# Substitutions in a minibinder against a BadM/Rrf2 family regulator

The target is a BadM/Rrf2 family transcriptional regulator from Rhodobacterales.

Target sequence: MRITKRTNLAIRVLMFCGANAGRLVTKSEVSDRCNTSENHLAQVINQLGQLGYLHTQRGRNGGITLGRPMDEIVIGDVFRQIEAGVPLAECFADVDNTCPLVDACRLRLAIADAAEAFYAHLDQVRLDALVCGNEGLLDILVPGRCAGTATP

Starting binder, the first template: GPPSLSDDDEYWLAKLEYLFEKFKYYFRNGLFFSDEELDEFDEAMRRLRAAGLNEIVDEYEKEMDKIA

The two are predicted to dock like this:
Amino acid sequence: MRITKRTNLAIRVLMFCGANAGRLVTKSEVSDRCNTSENHLAQVINQLGQLGYLHTQRGRNGGITLGRPMDEIVIGDVFRQIEAGVPLAECFADVDNTCPLVDACRLRLAIADAAEAFYAHLDQVRLDALVCGNEGLLDILVPGRCAGTATP
Amino acid sequence: GPPSLSDDDEYWLAKLEYLFEKFKYYFRNGLFFSDEELDEFDEAMRRLRAAGLNEIVDEYEKEMDKIA
């Protein structure tokens, strides 16, 4: 099972915003620190904003913050919401589905159950568990924290 | 028409314009490009930069910032 670029980026954006909680972060900062294209980032930020995971402000003084406390962001839910409408296999697709067994295929049900088991495992993971106390992550994502100075 | 544009450059310019207008529509209406569509958008920009058409791509990036 492969996680989409969109889902992978969504988690990175949430971790970046969590690591820099307490201030607006810019789209440029996120693009730089997450090494991602502006086009993929723009869509992910919009989607996370619509889902309530981010607050966004438009304009030249705009920016991004978390829309919820980190301990209220459940990773399994983020995966489910971002992956919604993305077919797991060709036989789930609404367009160009060439599988002749689509209406009676027990494999589709088995794959759907496996995907839910994957998300259910991630329901035990909240964003704060990924970020808080993770010194290696914070050194990467928080500007100037370890910019050539001695390790604290 | 602008001098020195190849047929390939014209193709990617038309592709970029199409994808950008579609992206603006999707963004405003709560719709989302697939990863493949976003990769194609990135590819169009990359191809035009490789052809030396940086000012055109910079203009589209500035317009993107206005909607995002």
């Amino acid at each position: 099972m492969r996680i989409t670029k969109r889902t992978n980026l969504a988690i990175r954006v949430l971790m970046f915003c969590g690591a820099n909680a307490g201030r607006l972060v810019t789209k440029s900062e996120v693009s730089d620190r997450c090494n991602t294209s502006e086009n993929h980032l723009a869509q992910v930020i919009n989607q996370l904003g619509q889902l309530g995971y981010l607050h966004t402000q438009r304009g030249r003084n705009g920016g991004i913050t978390l829309g919820r406390p980190m301990d209220e962001i459940v990773i399994g839910d983020v995966f489910r919401q971002i992956e919604a409408g993305v077919p797991l296999a060709e036989c789930f697709a609404d367009v160009d589905n060439t599988c002749p067994l689509v209406d009676a295929c027990r494999l589709r049900l088995a794959i759907a159950d496996a995907a839910e088991a994957f998300y259910a495992h991630l329901d035990q993971v909240r964003l704060d568990a990924l970020v808080c106390g993770n010194e290696g992550l914070l050194d990467i994502l928080v500007p100037g924290r370890c910019a050539g100075t001695a390790t604290p | 028409g602008p001098p020195s544009l190849s047929d390939d450059d014209e193709y990617w310019l038309a592709k970029l314009e199409y994808l950008f207008e579609k992206f603006k529509y999707y963004f405003r209406n709560g719709l989302f490009f697939s990863d493949e569509e976003l990769d194609e958008f990135d590819e169009a920009m990359r191809r035009l930069r490789a052809a030396g058409l940086n000012e055109i791509v910079d203009e589209y990036e500035k317009e993107m910032d206005k909607i995002a």

All structures and effects on binding described here are computed predictions, not measurements.

## 1. G30S and D35K

Binder G30, in a loop, grazes target Q50. Binder D35, in helix 2, rests against target K5 and hydrogen-bonds to its backbone. When G30S and D35K are introduced together, predicted binding is greatly weakened.

The variant cannot be placed reliably on the target. Lysine cannot accept a backbone hydrogen bond and may repel target K5, but this step does not separate the two substitutions. Neither is kept.

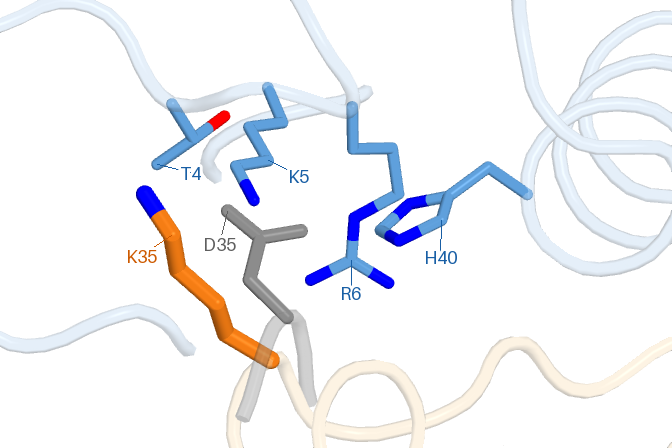
D35K laid onto the template's pose, with the old side chain gray, the new one orange and target T4, K5, R6 and H40 blue. The close-ups each come from a single predicted structure, whose polar contacts are dashed; the text counts only contacts that most of the models share.

## 2. F27W and D35K

D35K is now paired with F27W, in helix 1, where the phenylalanine leans on target N46. Carrying both, the binder is predicted to be much weaker than the template.

Again no dependable binding position emerges, and the template stands. Suspicion falls on the shared D35K, although it has not been tested alone.

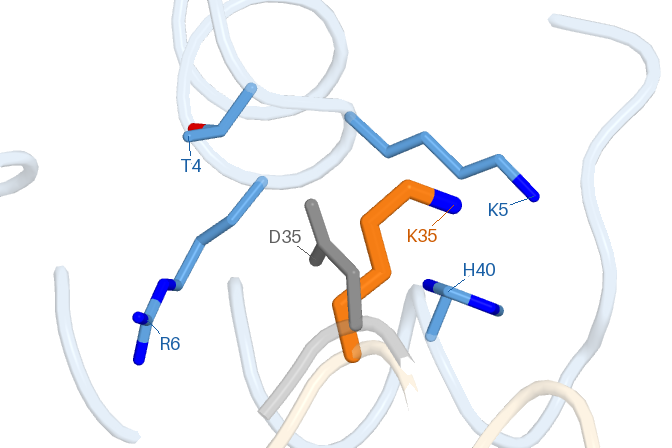
D35K from this variant, overlaid on the template's pose near target T4, K5, R6 and H40.

## 3. M64R

Binder M64, in helix 3, only brushes target N39. Under M64R, the computed affinity moves upward.

The arginine lies against target E38 and N39, forming a salt bridge with the first and a hydrogen bond with the second. Its long, positively charged side chain probably makes use of polar partners that methionine cannot satisfy. M64R joins the template.

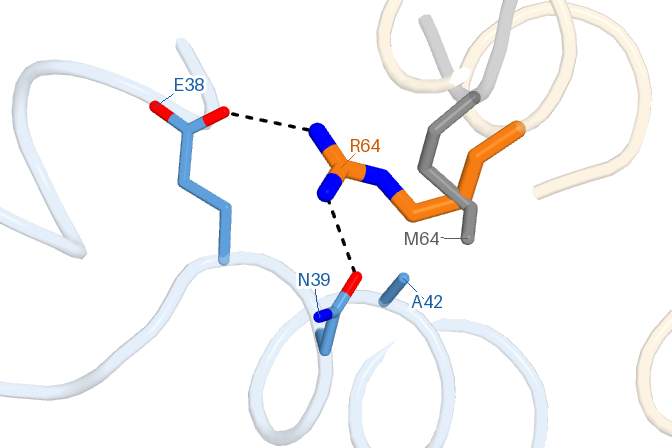
M64R beside target E38, N39 and A42.

## 4. D39L

Binder D39, in helix 2, forms a salt bridge with target K5 and a hydrogen bond with target H40. The prediction for D39L on this target: a large impairment.

Leucine finds no lasting partner, and a new contact between binder F32 and target R6 does not compensate. Leucine is not much larger than aspartate, so the missing carboxylate is the likely cause. D39 stays.

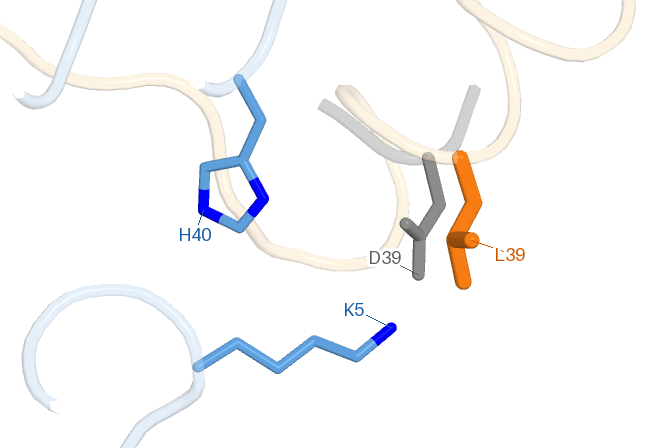
D39L with target K5 and H40.

## 5. D42S

One helical turn along, binder D42 hydrogen-bonds to target S37 and N39. If D42S is applied, binding is expected to go down.

Serine keeps the bond to N39 but loses S37, perhaps because it is too short to span them. Among other shifts, binder D39 loses its bond to target H40, while the backbone of binder A68 gains one to target R58. The template keeps D42.

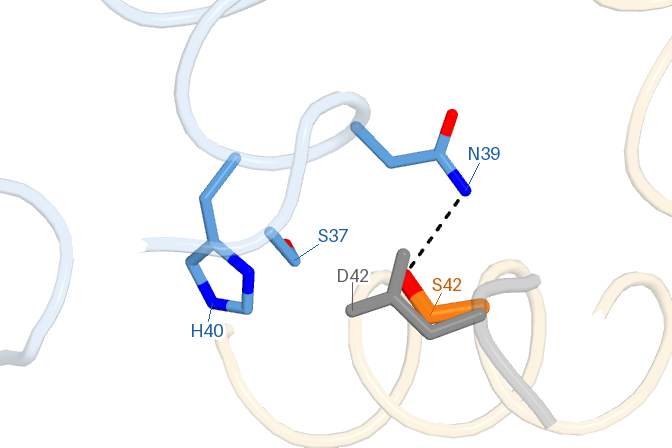
D42S with target S37, N39 and H40.

## 6. D42Q

D42Q replaces the same link to target S37 and N39 with a longer, neutral amide. The modelled result: severely impaired binding.

No trustworthy arrangement of the complex is found, and the substitution is dropped. Glutamine can form hydrogen bonds, so polarity alone seems insufficient; aspartate's length, charge or both probably matter.

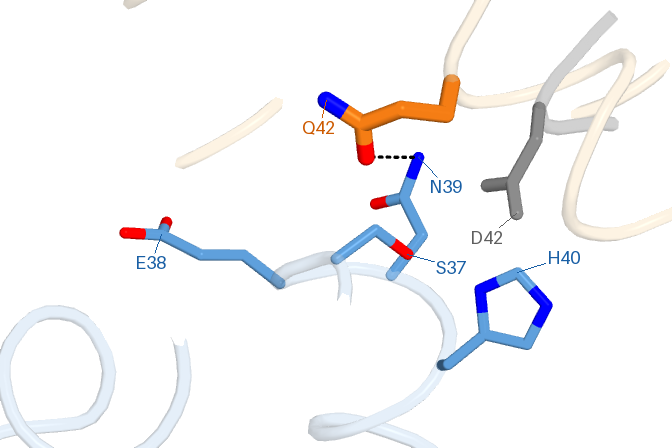
D42Q near target S37, E38, N39 and H40.

## 7. D35F

D35F puts an aromatic ring where the binder's aspartate bonds to the backbone of target K5. When it enters the template, predicted binding is sharply weakened.

The binder's placement becomes uncertain, so new contacts cannot be read. A bulky nonpolar ring plausibly suits this site poorly because it offers the target backbone no comparable hydrogen bond. D35 remains.

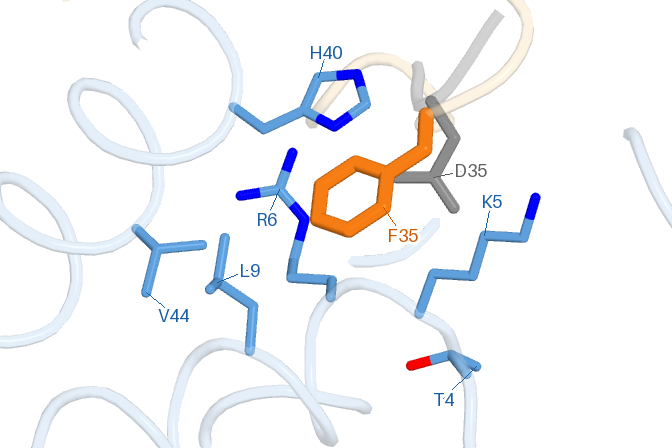
D35F among target T4, K5, R6, L9, H40 and V44.

## 8. D35T

D35T offers the same spot beside target K5 a small polar side chain. Carrying it, the binder is expected to be weaker than the template.

Threonine still touches K5 but lacks the backbone hydrogen bond. The penalty is milder than with phenylalanine, suggesting that a compact residue preserves the fit while aspartate adds the bond and a favorable charge. D35T is set aside.

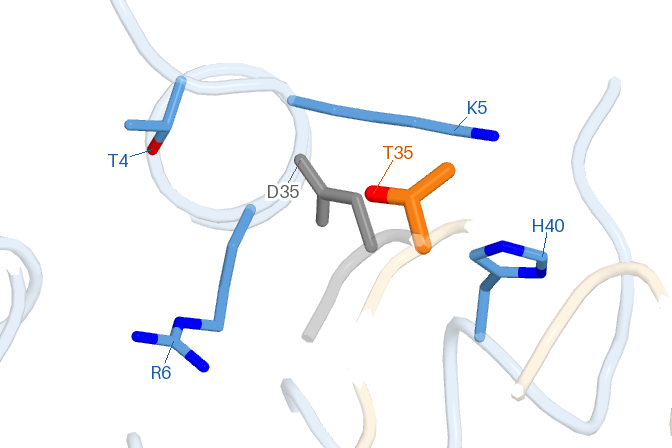
D35T with target T4, K5, R6 and H40.

## 9. F33L

Binder F33, in the loop before helix 2, makes backbone hydrogen bonds to target R6 and Q43. Under F33L, the modelled affinity rises.

Leucine retains the same bonds, so the contacts do not explain the gain. The smaller side chain may help the loop settle, but that is conjecture. F33L is carried forward with M64R.

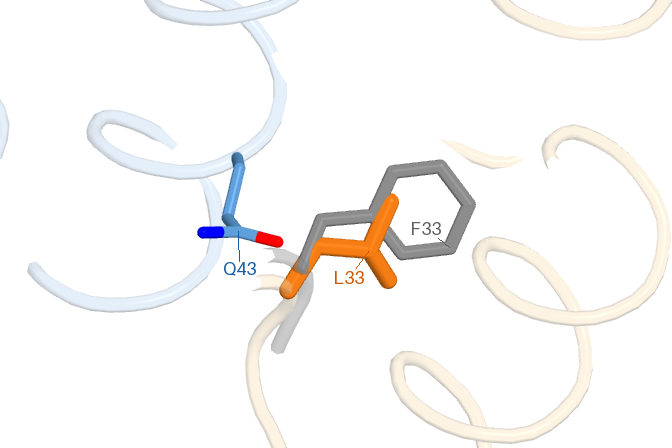
F33L beside target Q43.

## 10. D42L

D42L exchanges the binder's hydrogen-bonding partner for target S37 and N39 for a hydrocarbon of similar shape. Its predicted effect on binding: a major impairment.

The complex has no reliable geometry, and D42 is retained. Taken with serine and glutamine, leucine suggests that this polar patch calls specifically for a short carboxylate.

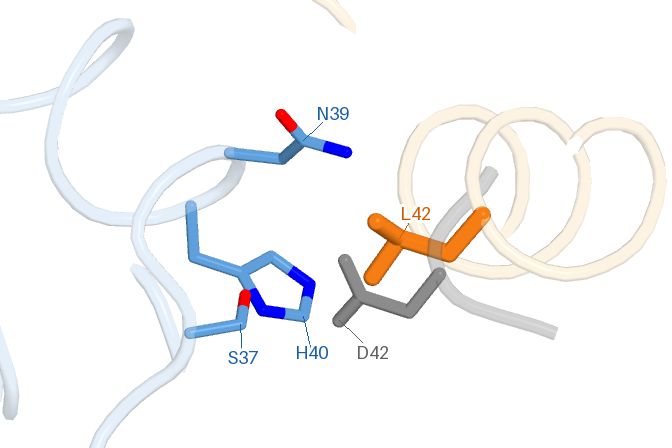
D42L near target S37, N39 and H40.

## 11. E36R

Binder E36, in helix 2, has no persistent contact with the target. If E36R reverses its charge, binding is expected to stay about flat.

Arginine finds no steady partner either. Charge seems to matter little here, although neighboring D35 is sensitive to substitution. The template is unchanged.

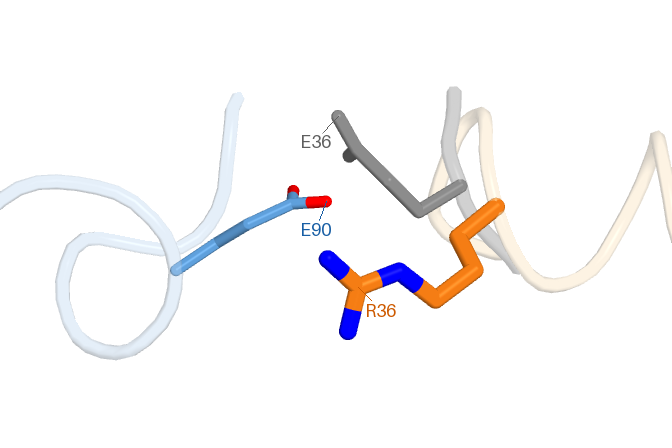
E36R shown with target E90.

## 12. F23S

In the current template, binder F23 in helix 1 lightly touches target A42 and Q43. The computed result for F23S: impaired binding.

Serine makes no stable contact with the target. Since the original contact is slight, the ring may matter more for supporting the binder's own fold. F23 is kept.

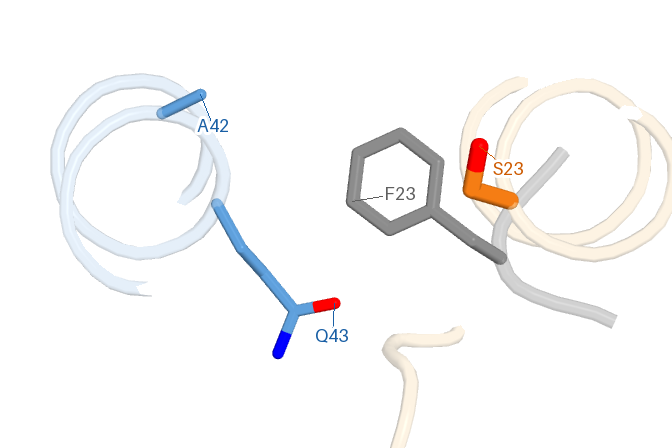
F23S with target A42 and Q43.

## 13. F23W

F23W enlarges the ring that skims target A42 and Q43. When it is introduced, predicted binding is left essentially unchanged.

Tryptophan does not consistently touch the target. Binder R64 also stops resting against target N39, and binder D65 loses its salt bridge with target K27, at no evident net cost. Both serine and tryptophan give up target contact, yet only serine is penalized, which fits a structural role for bulk here. The template retains F23.

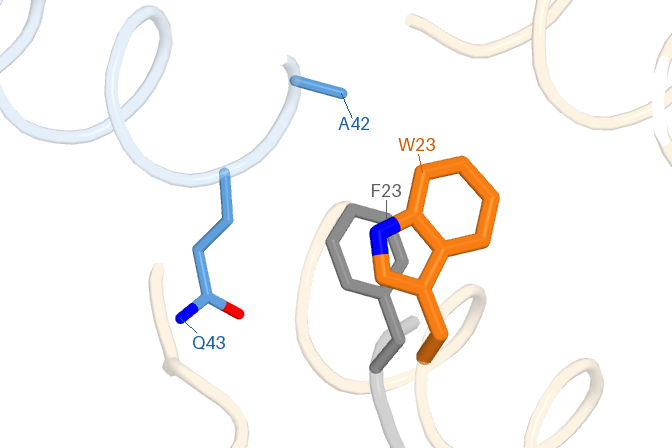
F23W with target A42 and Q43.

## 14. F32L and F41W

Binder F32, in the loop, sits against target Q43 and Q47, while binder F41, in helix 2, meets target N39. Carrying F32L and F41W, the binder is predicted to be stronger than the template.

L32 keeps the glutamine contacts and also reaches target R6, and W41 stays on N39. Elsewhere, binder L38 loses touch with target N39, and binder R64 comes near the like charge of target K27. A closer loop fit or the broader ring could explain the gain, but neither substitution is isolated. Both enter the template.

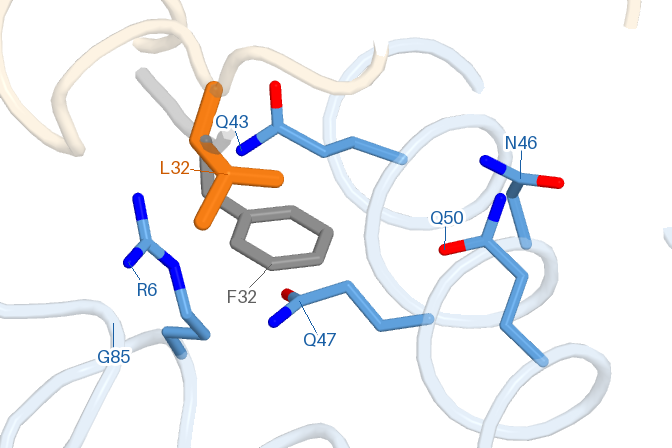
F32L among target R6, Q43, N46, Q47, Q50 and G85.

## 15. A68L

The binder's C-terminal A68 nestles against target A42. Under A68L, the predicted affinity moves downward.

Leucine touches target K27 as well as A42. Across the interface, however, binder L33 loses its backbone bond to target R6, and binder D35 loses its bonds to the backbone of target K5 and R6. The added bulk may shift the binder, trading these hydrogen bonds for local packing. A68 stays.

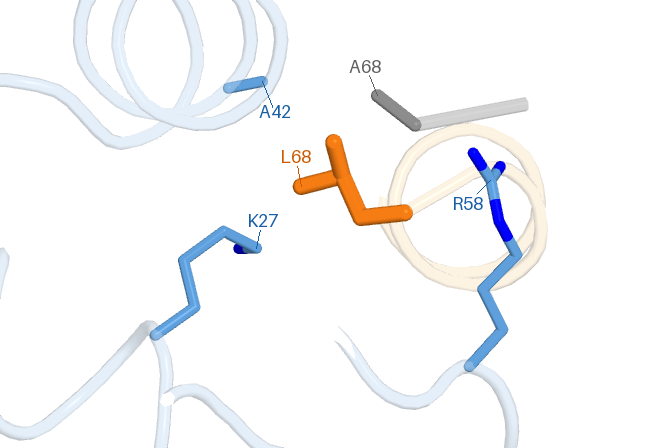
A68L with target K27, A42 and R58.

## 16. L31S and A68W

L31S changes a binder loop residue in glancing contact with target Q43, and A68W replaces the alanine against target A42. The prediction for this pair on the target: impairment.

S31 has no steady partner, while W68 spreads over target K27, L41, A42 and I45. Binder D35 loses its bond to the backbone of target R6. Target K27 loses its salt bridge with binder D65, though it is also no longer close to binder R64. Bulk at position 68 may again disturb the fit, but L31S could contribute. Neither is adopted.

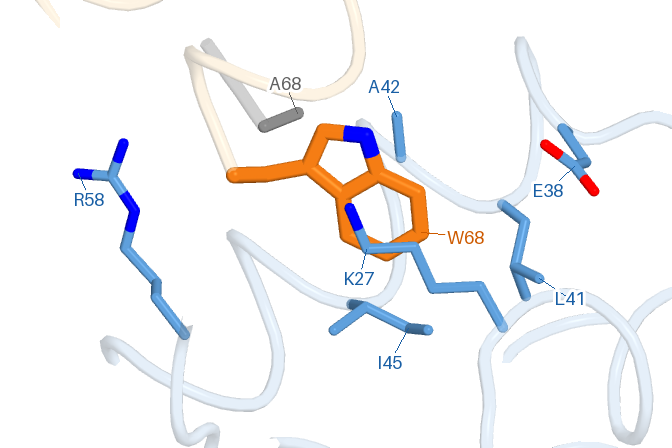
A68W among target K27, E38, L41, A42, I45 and R58.

## The resulting design and what the target wants

The best design is the template from step 14, carrying F32L, F33L, F41W and M64R. It is predicted to bind far better than the starting binder, with a confidently modelled interface.

Final sequence: GPPSLSDDDEYWLAKLEYLFEKFKYYFRNGLLLSDEELDEWDEAMRRLRAAGLNEIVDEYEKERDKIA

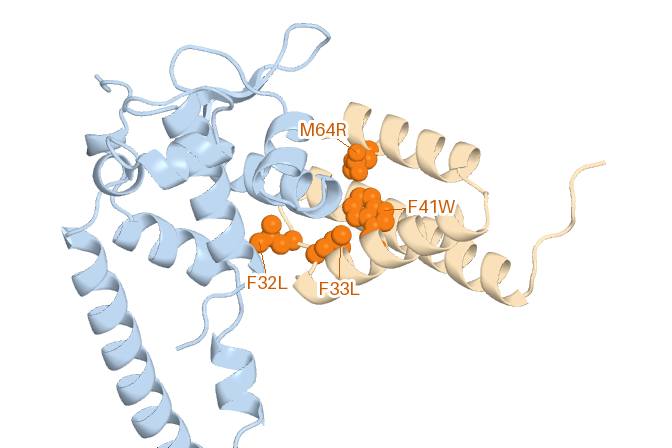
The final complex, with the target pale blue, the binder pale orange and side chains that differ from the start as orange spheres.

The predictions favor a row of aspartates along binder helix 2: D35 for the backbone of target K5 and R6, D39 for target K5 and H40, and D42 for target S37 and N39. In binder helix 3, they favor arginine at 64 for target E38 and N39. Binder D65 pairs with target K27, though it is never substituted.

Around these polar contacts, the predictions favor leucine at binder position 33, whose backbone bonds to target R6 and Q43. They also favor binder L32 and W41 as a pair, the first against target R6, Q43 and Q47 and the second against target N39. Binder position 23 does better with an aromatic residue than with serine, while position 36 tolerates either charge.

The changes to avoid are replacing the interface aspartates, even with other polar residues, and enlarging binder A68, where extra local contact comes with lost hydrogen bonds elsewhere and weaker predicted binding.